The target is a YdhG-like domain-containing protein: MNEIDQYIQNYTDEVQNLLKQVRNLIRELAPGAEECLTYGIPTFKTHVKTLVHFGAFKKHLGFYATPSGHEAFADELSKYKQGKGSVQFPLNKPLPFDLIRRMVAFRVNENQARAK

The starting binder is a nanobody, numbered sequentially along its chain: QLQLVESGGGLVQAGGSMRLSCAASGSISLDVIGWHRQAPGKQRELVAAILGDATQYDDSVKGRFTISRDNTKNTVYLQMNSLKVEDTAVYYCARKEDPSADDWDYWGQGTQVTVSS

The two are predicted to dock like this:
Amino acid sequence: MNEIDQYIQNYTDEVQNLLKQVRNLIRELAPGAEECLTYGIPTFKTHVKTLVHFGAFKKHLGFYATPSGHEAFADELSKYKQGKGSVQFPLNKPLPFDLIRRMVAFRVNENQARAK
Amino acid sequence: QLQLVESGGGLVQAGGSMRLSCAASGSISLDVIGWHRQAPGKQRELVAAILGDATQYDDSVKGRFTISRDNTKNTVYLQMNSLKVEDTAVYYCARKEDPSADDWDYWGQGTQVTVSS
């Protein structure tokens, strides 16, 4: 059981299911990525660099795909509360899994391009 | 422009308790907030960090220090219990928007904590 498995177990069954869906989505796009916790939240790394972070909070899922990742999707992210390299997806609404998938894919390509 | 102001430092006897506050001039609800300290002759080190409700602690303070936040007041706290002389340092509050960044974006001015034996 890795650190992210232990993190997920601390939440309600409904939130655990959402967290597992996000993790599985990332595993599909970045097989073999390193999984750890940074600042107490799930973190994925490829090529020794941070790929994304995510975490559950009281009323939202926090998603962190670096400033370049968020800028690449700025129009689609404009309806969410966000900072430079962070976005809040409300838990009382369906998570935008298609958008999350596309952001992760962008970051996978970005990290791979920078590694060569 | 965001500003961070630390308060609550001072002189305390070993074994005692103290609570530091870090008041922000704007919202920090999306940010990583970290308490750092710099003891005389040492490099600044991260002591505790908080992102939402998630927390991380340096091993030297686990079980003694607790970081928390009140987003309605834009304030982060560091409750320090069972203080030791080794905890003597200037304590700084810092913030960054991107957990992956190497550097912290904003720093407070620091507040001195002195633990006497």

All structures and binding effects here are computed estimates, and none has been tested in an experiment.

## Design 1: p.Ser100Glu

The first replacement is in the binder's CDR3, where Ser100 rests against target Thr50 and hydrogen bonds to His53. With p.Ser100Glu, the binder is predicted to rank far below the parent sequence, meaning the best design so far. The variant has no reliable modeled position on the target. Glutamate's extra length or its charge may be hard to accommodate, and serine stays.

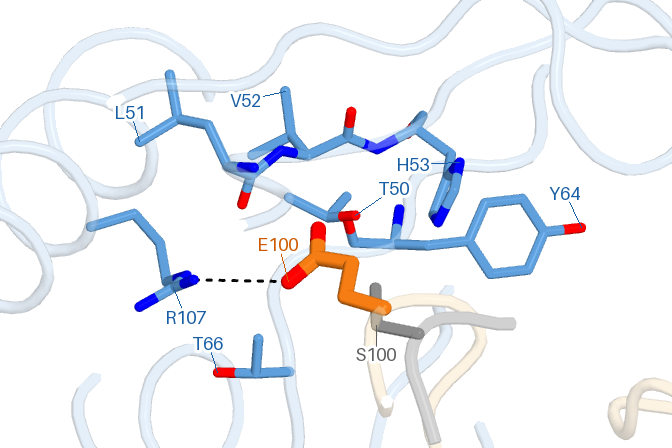
The p.Ser100Glu replacement, with the old side chain in gray, the new one in orange, and target residues including Thr50 and His53 in blue. Dashes in these pictures mark polar contacts in a single prediction; a bond that most other predictions lack is treated as absent in the text.

## Design 2: p.Asp53Tyr

Binder Asp53, in CDR2, only grazes target Phe57 and Lys58. Were the binder to take on p.Asp53Tyr, the predicted result would be essentially no change in binding. Tyrosine packs against both residues, but contacts elsewhere rearrange, and binder Ser29 loses its hydrogen bond to target Lys81. The gains and losses may cancel, and the replacement is not kept.

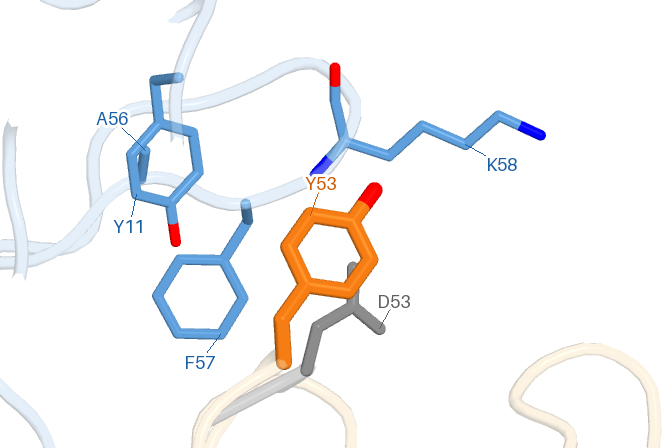
The p.Asp53Tyr replacement beside target Phe57 and Lys58.

## Design 3: p.Leu51Arg

Also in CDR2, binder Leu51 lies against target Ile41 and Tyr64. After p.Leu51Arg, the modeled interface is plausibly far less stable. No trustworthy binding arrangement emerges, probably because a long, charged side chain suits this hydrophobic patch poorly. The parent sequence is unchanged.

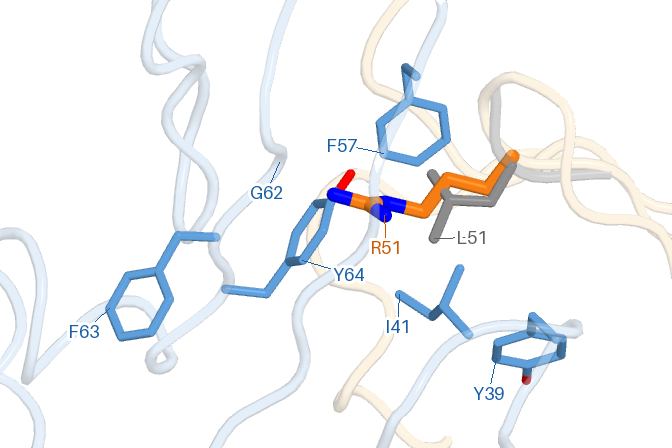
The p.Leu51Arg variant laid onto the earlier design's pose, near target Tyr39, Ile41 and Tyr64.

## Design 4: p.Leu30Met/p.Ala49Ile/p.Leu51Ile

In CDR1, binder Leu30 touches target Lys81, Gln82 and Gln88. In CDR2, Ala49 meets target Tyr39, and Leu51 meets target Ile41 and Tyr64. With p.Leu30Met/p.Ala49Ile/p.Leu51Ile, predicted binding improves, and this becomes the parent sequence.

Met30 lies against target Phe57, Gly62, Tyr64, Ser86 and Gln88, with a backbone hydrogen bond to Tyr64. Ile49 still meets target Tyr39, and Ile51 adds that ring to leucine's contacts. Better hydrophobic packing may outweigh the hydrogen bonds lost by binder Ser29 and Gln56, although no single replacement can take the credit.

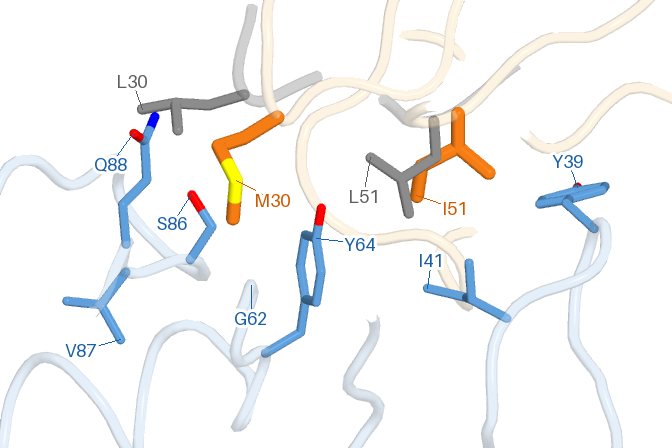
The p.Leu30Met/p.Leu51Ile replacements among target Tyr39, Ile41, Tyr64 and Gln88.

## Design 5: p.Met30Val

Binder Met30 now spans a target surface that includes Phe57, Tyr64 and Ser86. Given p.Met30Val, the variant is expected to fall short of the parent sequence in binding. Valine keeps the backbone hydrogen bond and touches target Phe57, His60 and Gln88, but no longer packs against Gly62, Tyr64 or Ser86. A short, branched side chain seems to lack the necessary reach, and methionine stays.

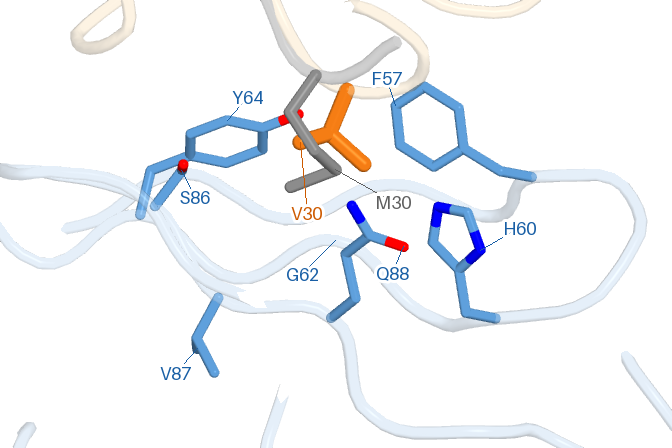
The p.Met30Val replacement with target Phe57, His60, Tyr64 and Gln88.

## Design 6: p.Met30Tyr

The same binder methionine, lying against target Tyr64 and Gln88, next gives way to an aromatic ring. With p.Met30Tyr, the binder likely ranks far below the parent sequence in predicted binding. Its placement is too uncertain to read contacts from, but a rigid ring may not fit where a flexible chain does. Met30 is retained.

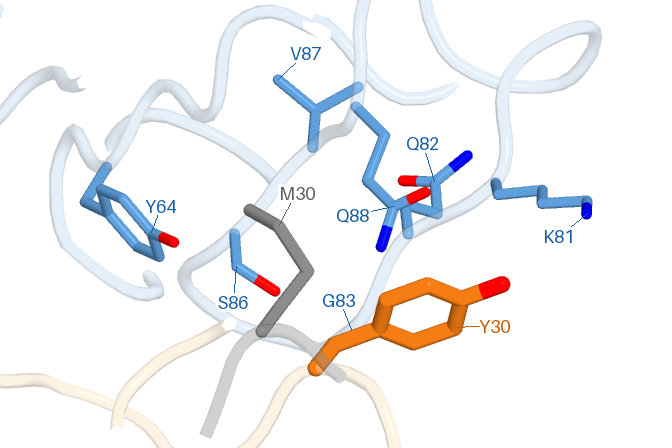
The p.Met30Tyr replacement near target Tyr64, Lys81, Gln82 and Gln88.

## Design 7: p.Val32Leu/p.Ile49Trp/p.Ser100Tyr

Binder Val32 in CDR1 and Ile49 both touch target Tyr39, while binder Ser100 hydrogen bonds to target Thr50 and His53. Were the binder to take on p.Val32Leu/p.Ile49Trp/p.Ser100Tyr, the expected result would be a large loss of binding. The complex cannot be modeled with confidence. Every side chain grows, so crowding is a reasonable guess, but the effects cannot be separated. None is carried forward.

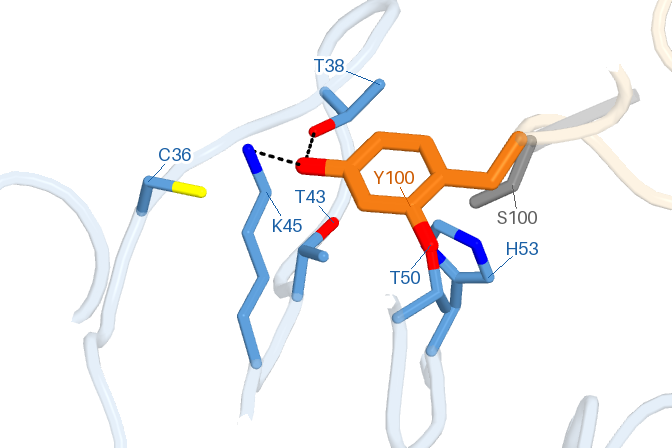
The p.Ser100Tyr replacement near target Thr38, Thr50 and His53.

## Design 8: p.Ile49Phe

Here binder Ile49, which leans on target Tyr39, changes alone. The modeled interface after p.Ile49Phe is plausibly less stable. Phenylalanine still touches Tyr39, and binder Trp104 joins it, but binder Gln56 and Pro99 lose their packing against that ring. The added bulk may disturb its neighbors, and the replacement is dropped.

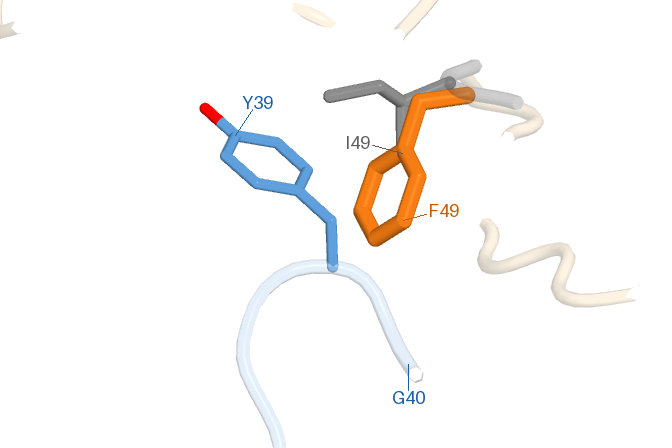
The p.Ile49Phe replacement beside target Tyr39 and Gly40.

## Design 9: p.Ile49Tyr

Tyrosine is next to replace binder Ile49 against target Tyr39. With p.Ile49Tyr, predicted binding suffers badly. Packing around Tyr39 rearranges as it does with phenylalanine, while binder Glu97 gains a hydrogen bond to the backbone of target Gly85. The contacts do not explain the larger loss, though a poorly accommodated hydroxyl could contribute. The parent sequence stands.

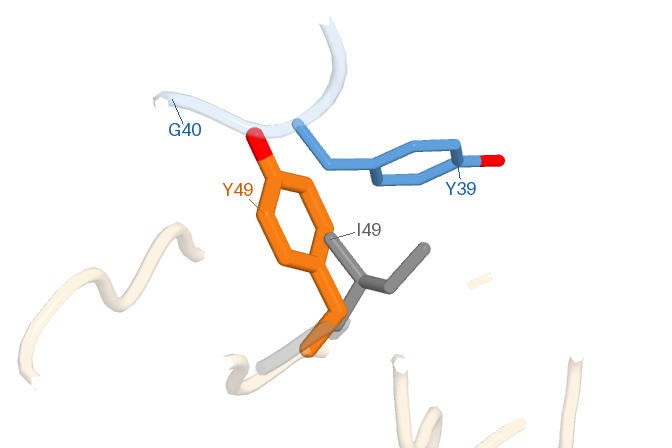
The p.Ile49Tyr replacement beside target Tyr39 and Gly40.

## Design 10: p.Gly52Glu

Binder Gly52, in CDR2, makes only a glancing contact with target Phe57. Given p.Gly52Glu, the variant is expected to surpass the parent sequence in binding, and it takes over that role.

Glutamate lies against Phe57 and hydrogen bonds to target His60 and Gln88. The binder also shifts: its Met30 moves toward target Gln82 and Gly83, giving up the backbone bond to Tyr64, and binder Gln56 regains its bond to the backbone of target Tyr39. The gain probably comes from reaching polar partners that glycine cannot.

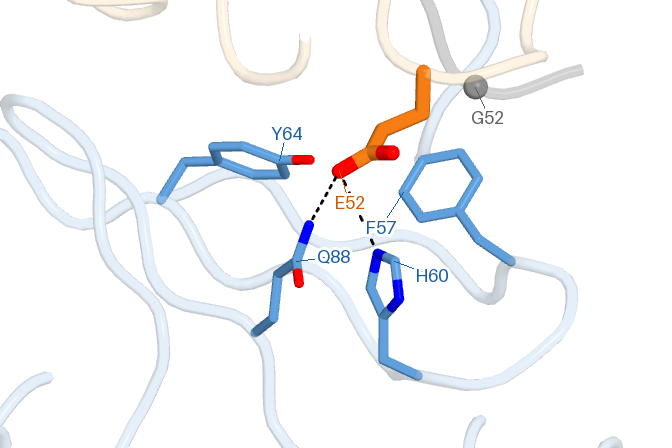
The p.Gly52Glu replacement with target Phe57, His60 and Gln88.

## Design 11: p.Glu97Leu

In CDR3, binder Glu97 sits against target Lys84. With p.Glu97Leu, the binder is predicted to rank below the parent sequence. Leucine keeps the contact, so the likely cost is the lost attraction between opposite charges. Glutamate stays.

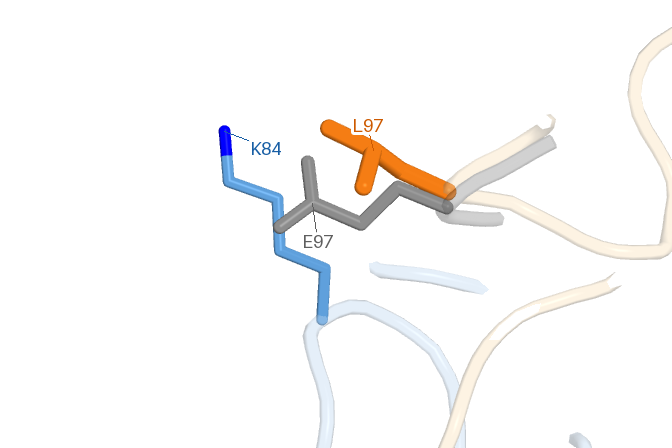
The p.Glu97Leu replacement next to target Lys84.

## Design 12: p.Ile49Ala

Binder Ile49, still against target Tyr39, returns to its starting identity. Were the binder to take on p.Ile49Ala, the predicted result would be an improvement in binding, making this the new parent sequence.

Alanine hardly reaches Tyr39 and no new contacts appear, so contacts alone do not explain the gain. Relief of crowding would fit the results with phenylalanine and tyrosine. It also suggests that isoleucine here may have been a passenger in Design 4.

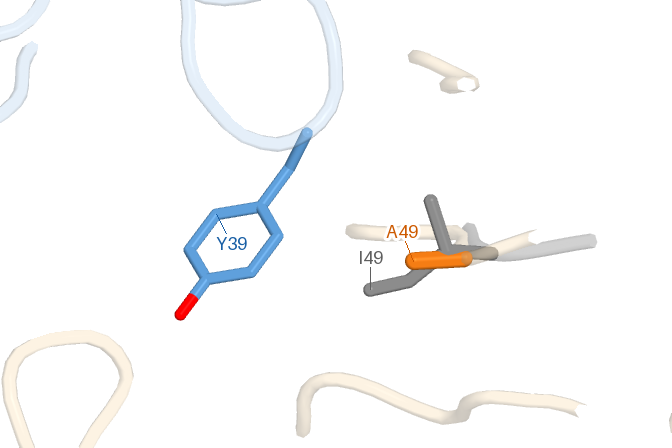
The p.Ile49Ala replacement next to target Tyr39.

## Design 13: p.Ser100Asp

Binder Ser100 touches target Thr50 and hydrogen bonds to His53. After p.Ser100Asp, the modeled interface is plausibly much less stable. Yet aspartate hydrogen bonds to both residues and packs against target Thr50 and Thr66. Since glutamate also fares poorly here, pulling a negative charge out of water may cost more than these contacts repay. Serine is kept.

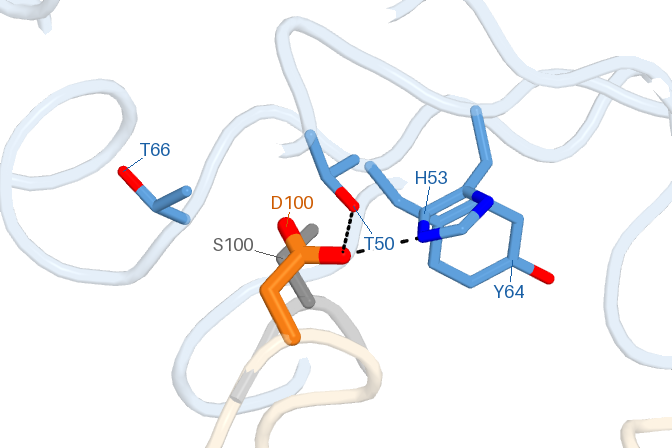
The p.Ser100Asp replacement among target Thr50, His53 and Thr66.

## Design 14: p.Asp53Ile

Binder Asp53 just brushes target Phe57. With p.Asp53Ile, predicted binding suffers. Isoleucine packs against the ring, but binder Pro99 loses its backbone hydrogen bond to target Tyr39. As with tyrosine at this position, more local contact seems to come with trade-offs elsewhere. Aspartate remains.

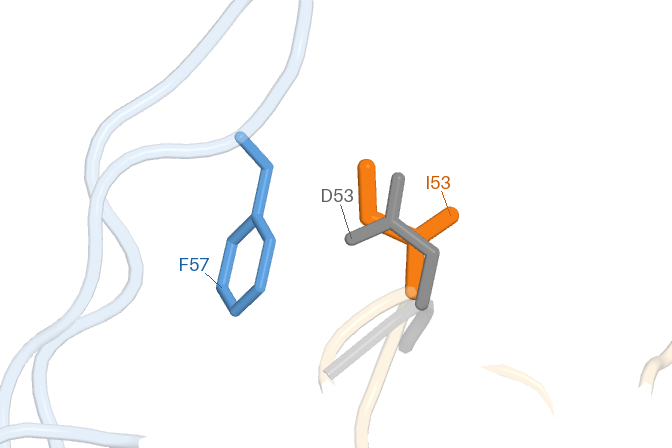
The p.Asp53Ile replacement next to target Phe57.

## Design 15: p.Met30Leu/p.Glu52Gly/p.Pro99Val

Binder Met30 touches target Lys81, Gln82, Gly83 and Gln88, and binder Glu52 bonds to target His60 and Gln88. In CDR3, Pro99 rests on target Tyr64 and makes a backbone hydrogen bond to Tyr39. Given p.Met30Leu/p.Glu52Gly/p.Pro99Val, the variant is expected to bind less well than the parent sequence.

Leu30 meets target Gln82, Ser86 and Gln88 and makes a backbone bond to Tyr64. Val99 packs against target Tyr39, His53 and Tyr64 without proline's backbone bond, and Gly52 loses glutamate's hydrogen bonds. Design 10 suggests that loss matters, but the blame cannot be divided here. All three are discarded.

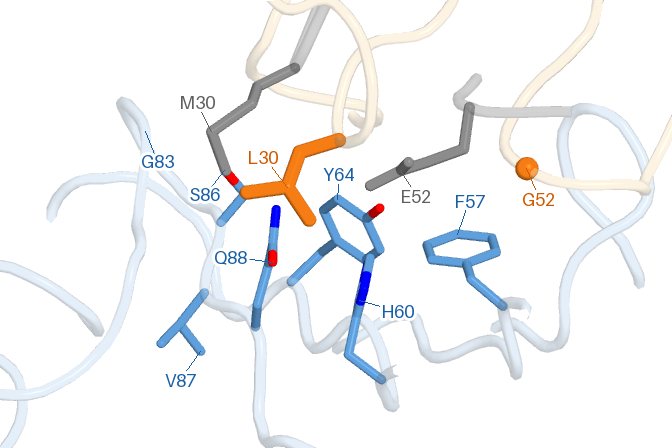
The p.Met30Leu/p.Glu52Gly replacements with target Phe57, His60, Tyr64 and Gln88.

## Design 16: p.Ala54Ile

In CDR2, binder Ala54 lightly touches target Tyr39, Gly40, Ile41 and Phe57. With p.Ala54Ile, the binder is predicted to rank far below the parent sequence. Isoleucine presses against target Tyr7, Gly40, Ile41 and Phe57, while target Tyr39 loses its packing with binder Ile51 and its bond to binder Pro99. The larger side chain may act as a wedge, and alanine stays.

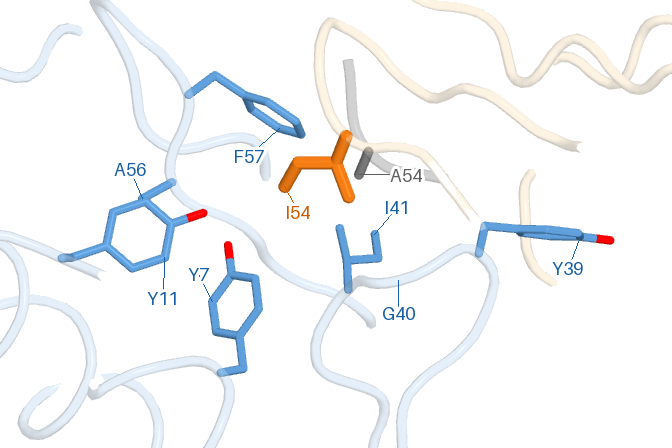
The p.Ala54Ile replacement among target Tyr7, Gly40, Ile41 and Phe57.

## What the predictions favor

The best design overall is Design 12, which carries p.Leu30Met/p.Leu51Ile/p.Gly52Glu and is predicted to bind far better than the starting nanobody, with a confidently modeled interface.

Its sequence is: QLQLVESGGGLVQAGGSMRLSCAASGSISMDVIGWHRQAPGKQRELVAAIIEDATQYDDSVKGRFTISRDNTKNTVYLQMNSLKVEDTAVYYCARKEDPSADDWDYWGQGTQVTVSS

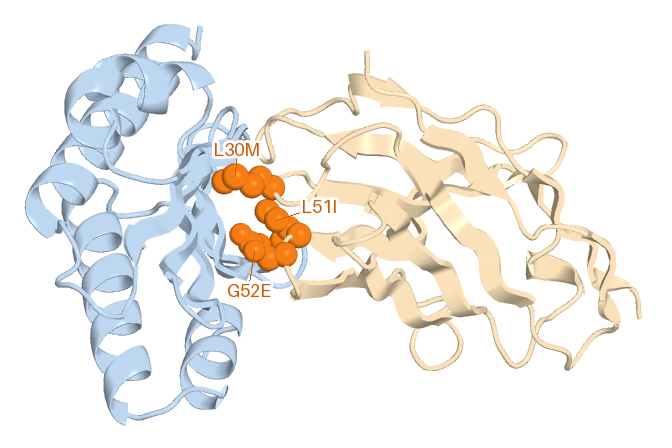
The whole final complex, with the target in pale blue, the binder in pale orange, and side chains that differ from the start as orange spheres.

The predictions favor a binder that surrounds target Tyr39 without crowding it. Binder Val32, Ile51 and Gln56 supply the packing, while Thr55, Gln56, Lys96 and Pro99 supply hydrogen bonds. Binder position 51 appears to need an aliphatic side chain for target Ile41 and Tyr64, and position 30 does better with flexible methionine than with valine or tyrosine.

Among the polar contacts, the predictions favor binder Glu52 for target His60 and Gln88, binder Glu97 beside target Lys84, and a small, neutral serine at binder position 100 for target Thr50 and His53. They argue against arginine at 51, acidic side chains at 100, and bulk at 49 or 54, where alanine does best of the residues tried. Extra hydrophobic contact at 53 brings no predicted gain.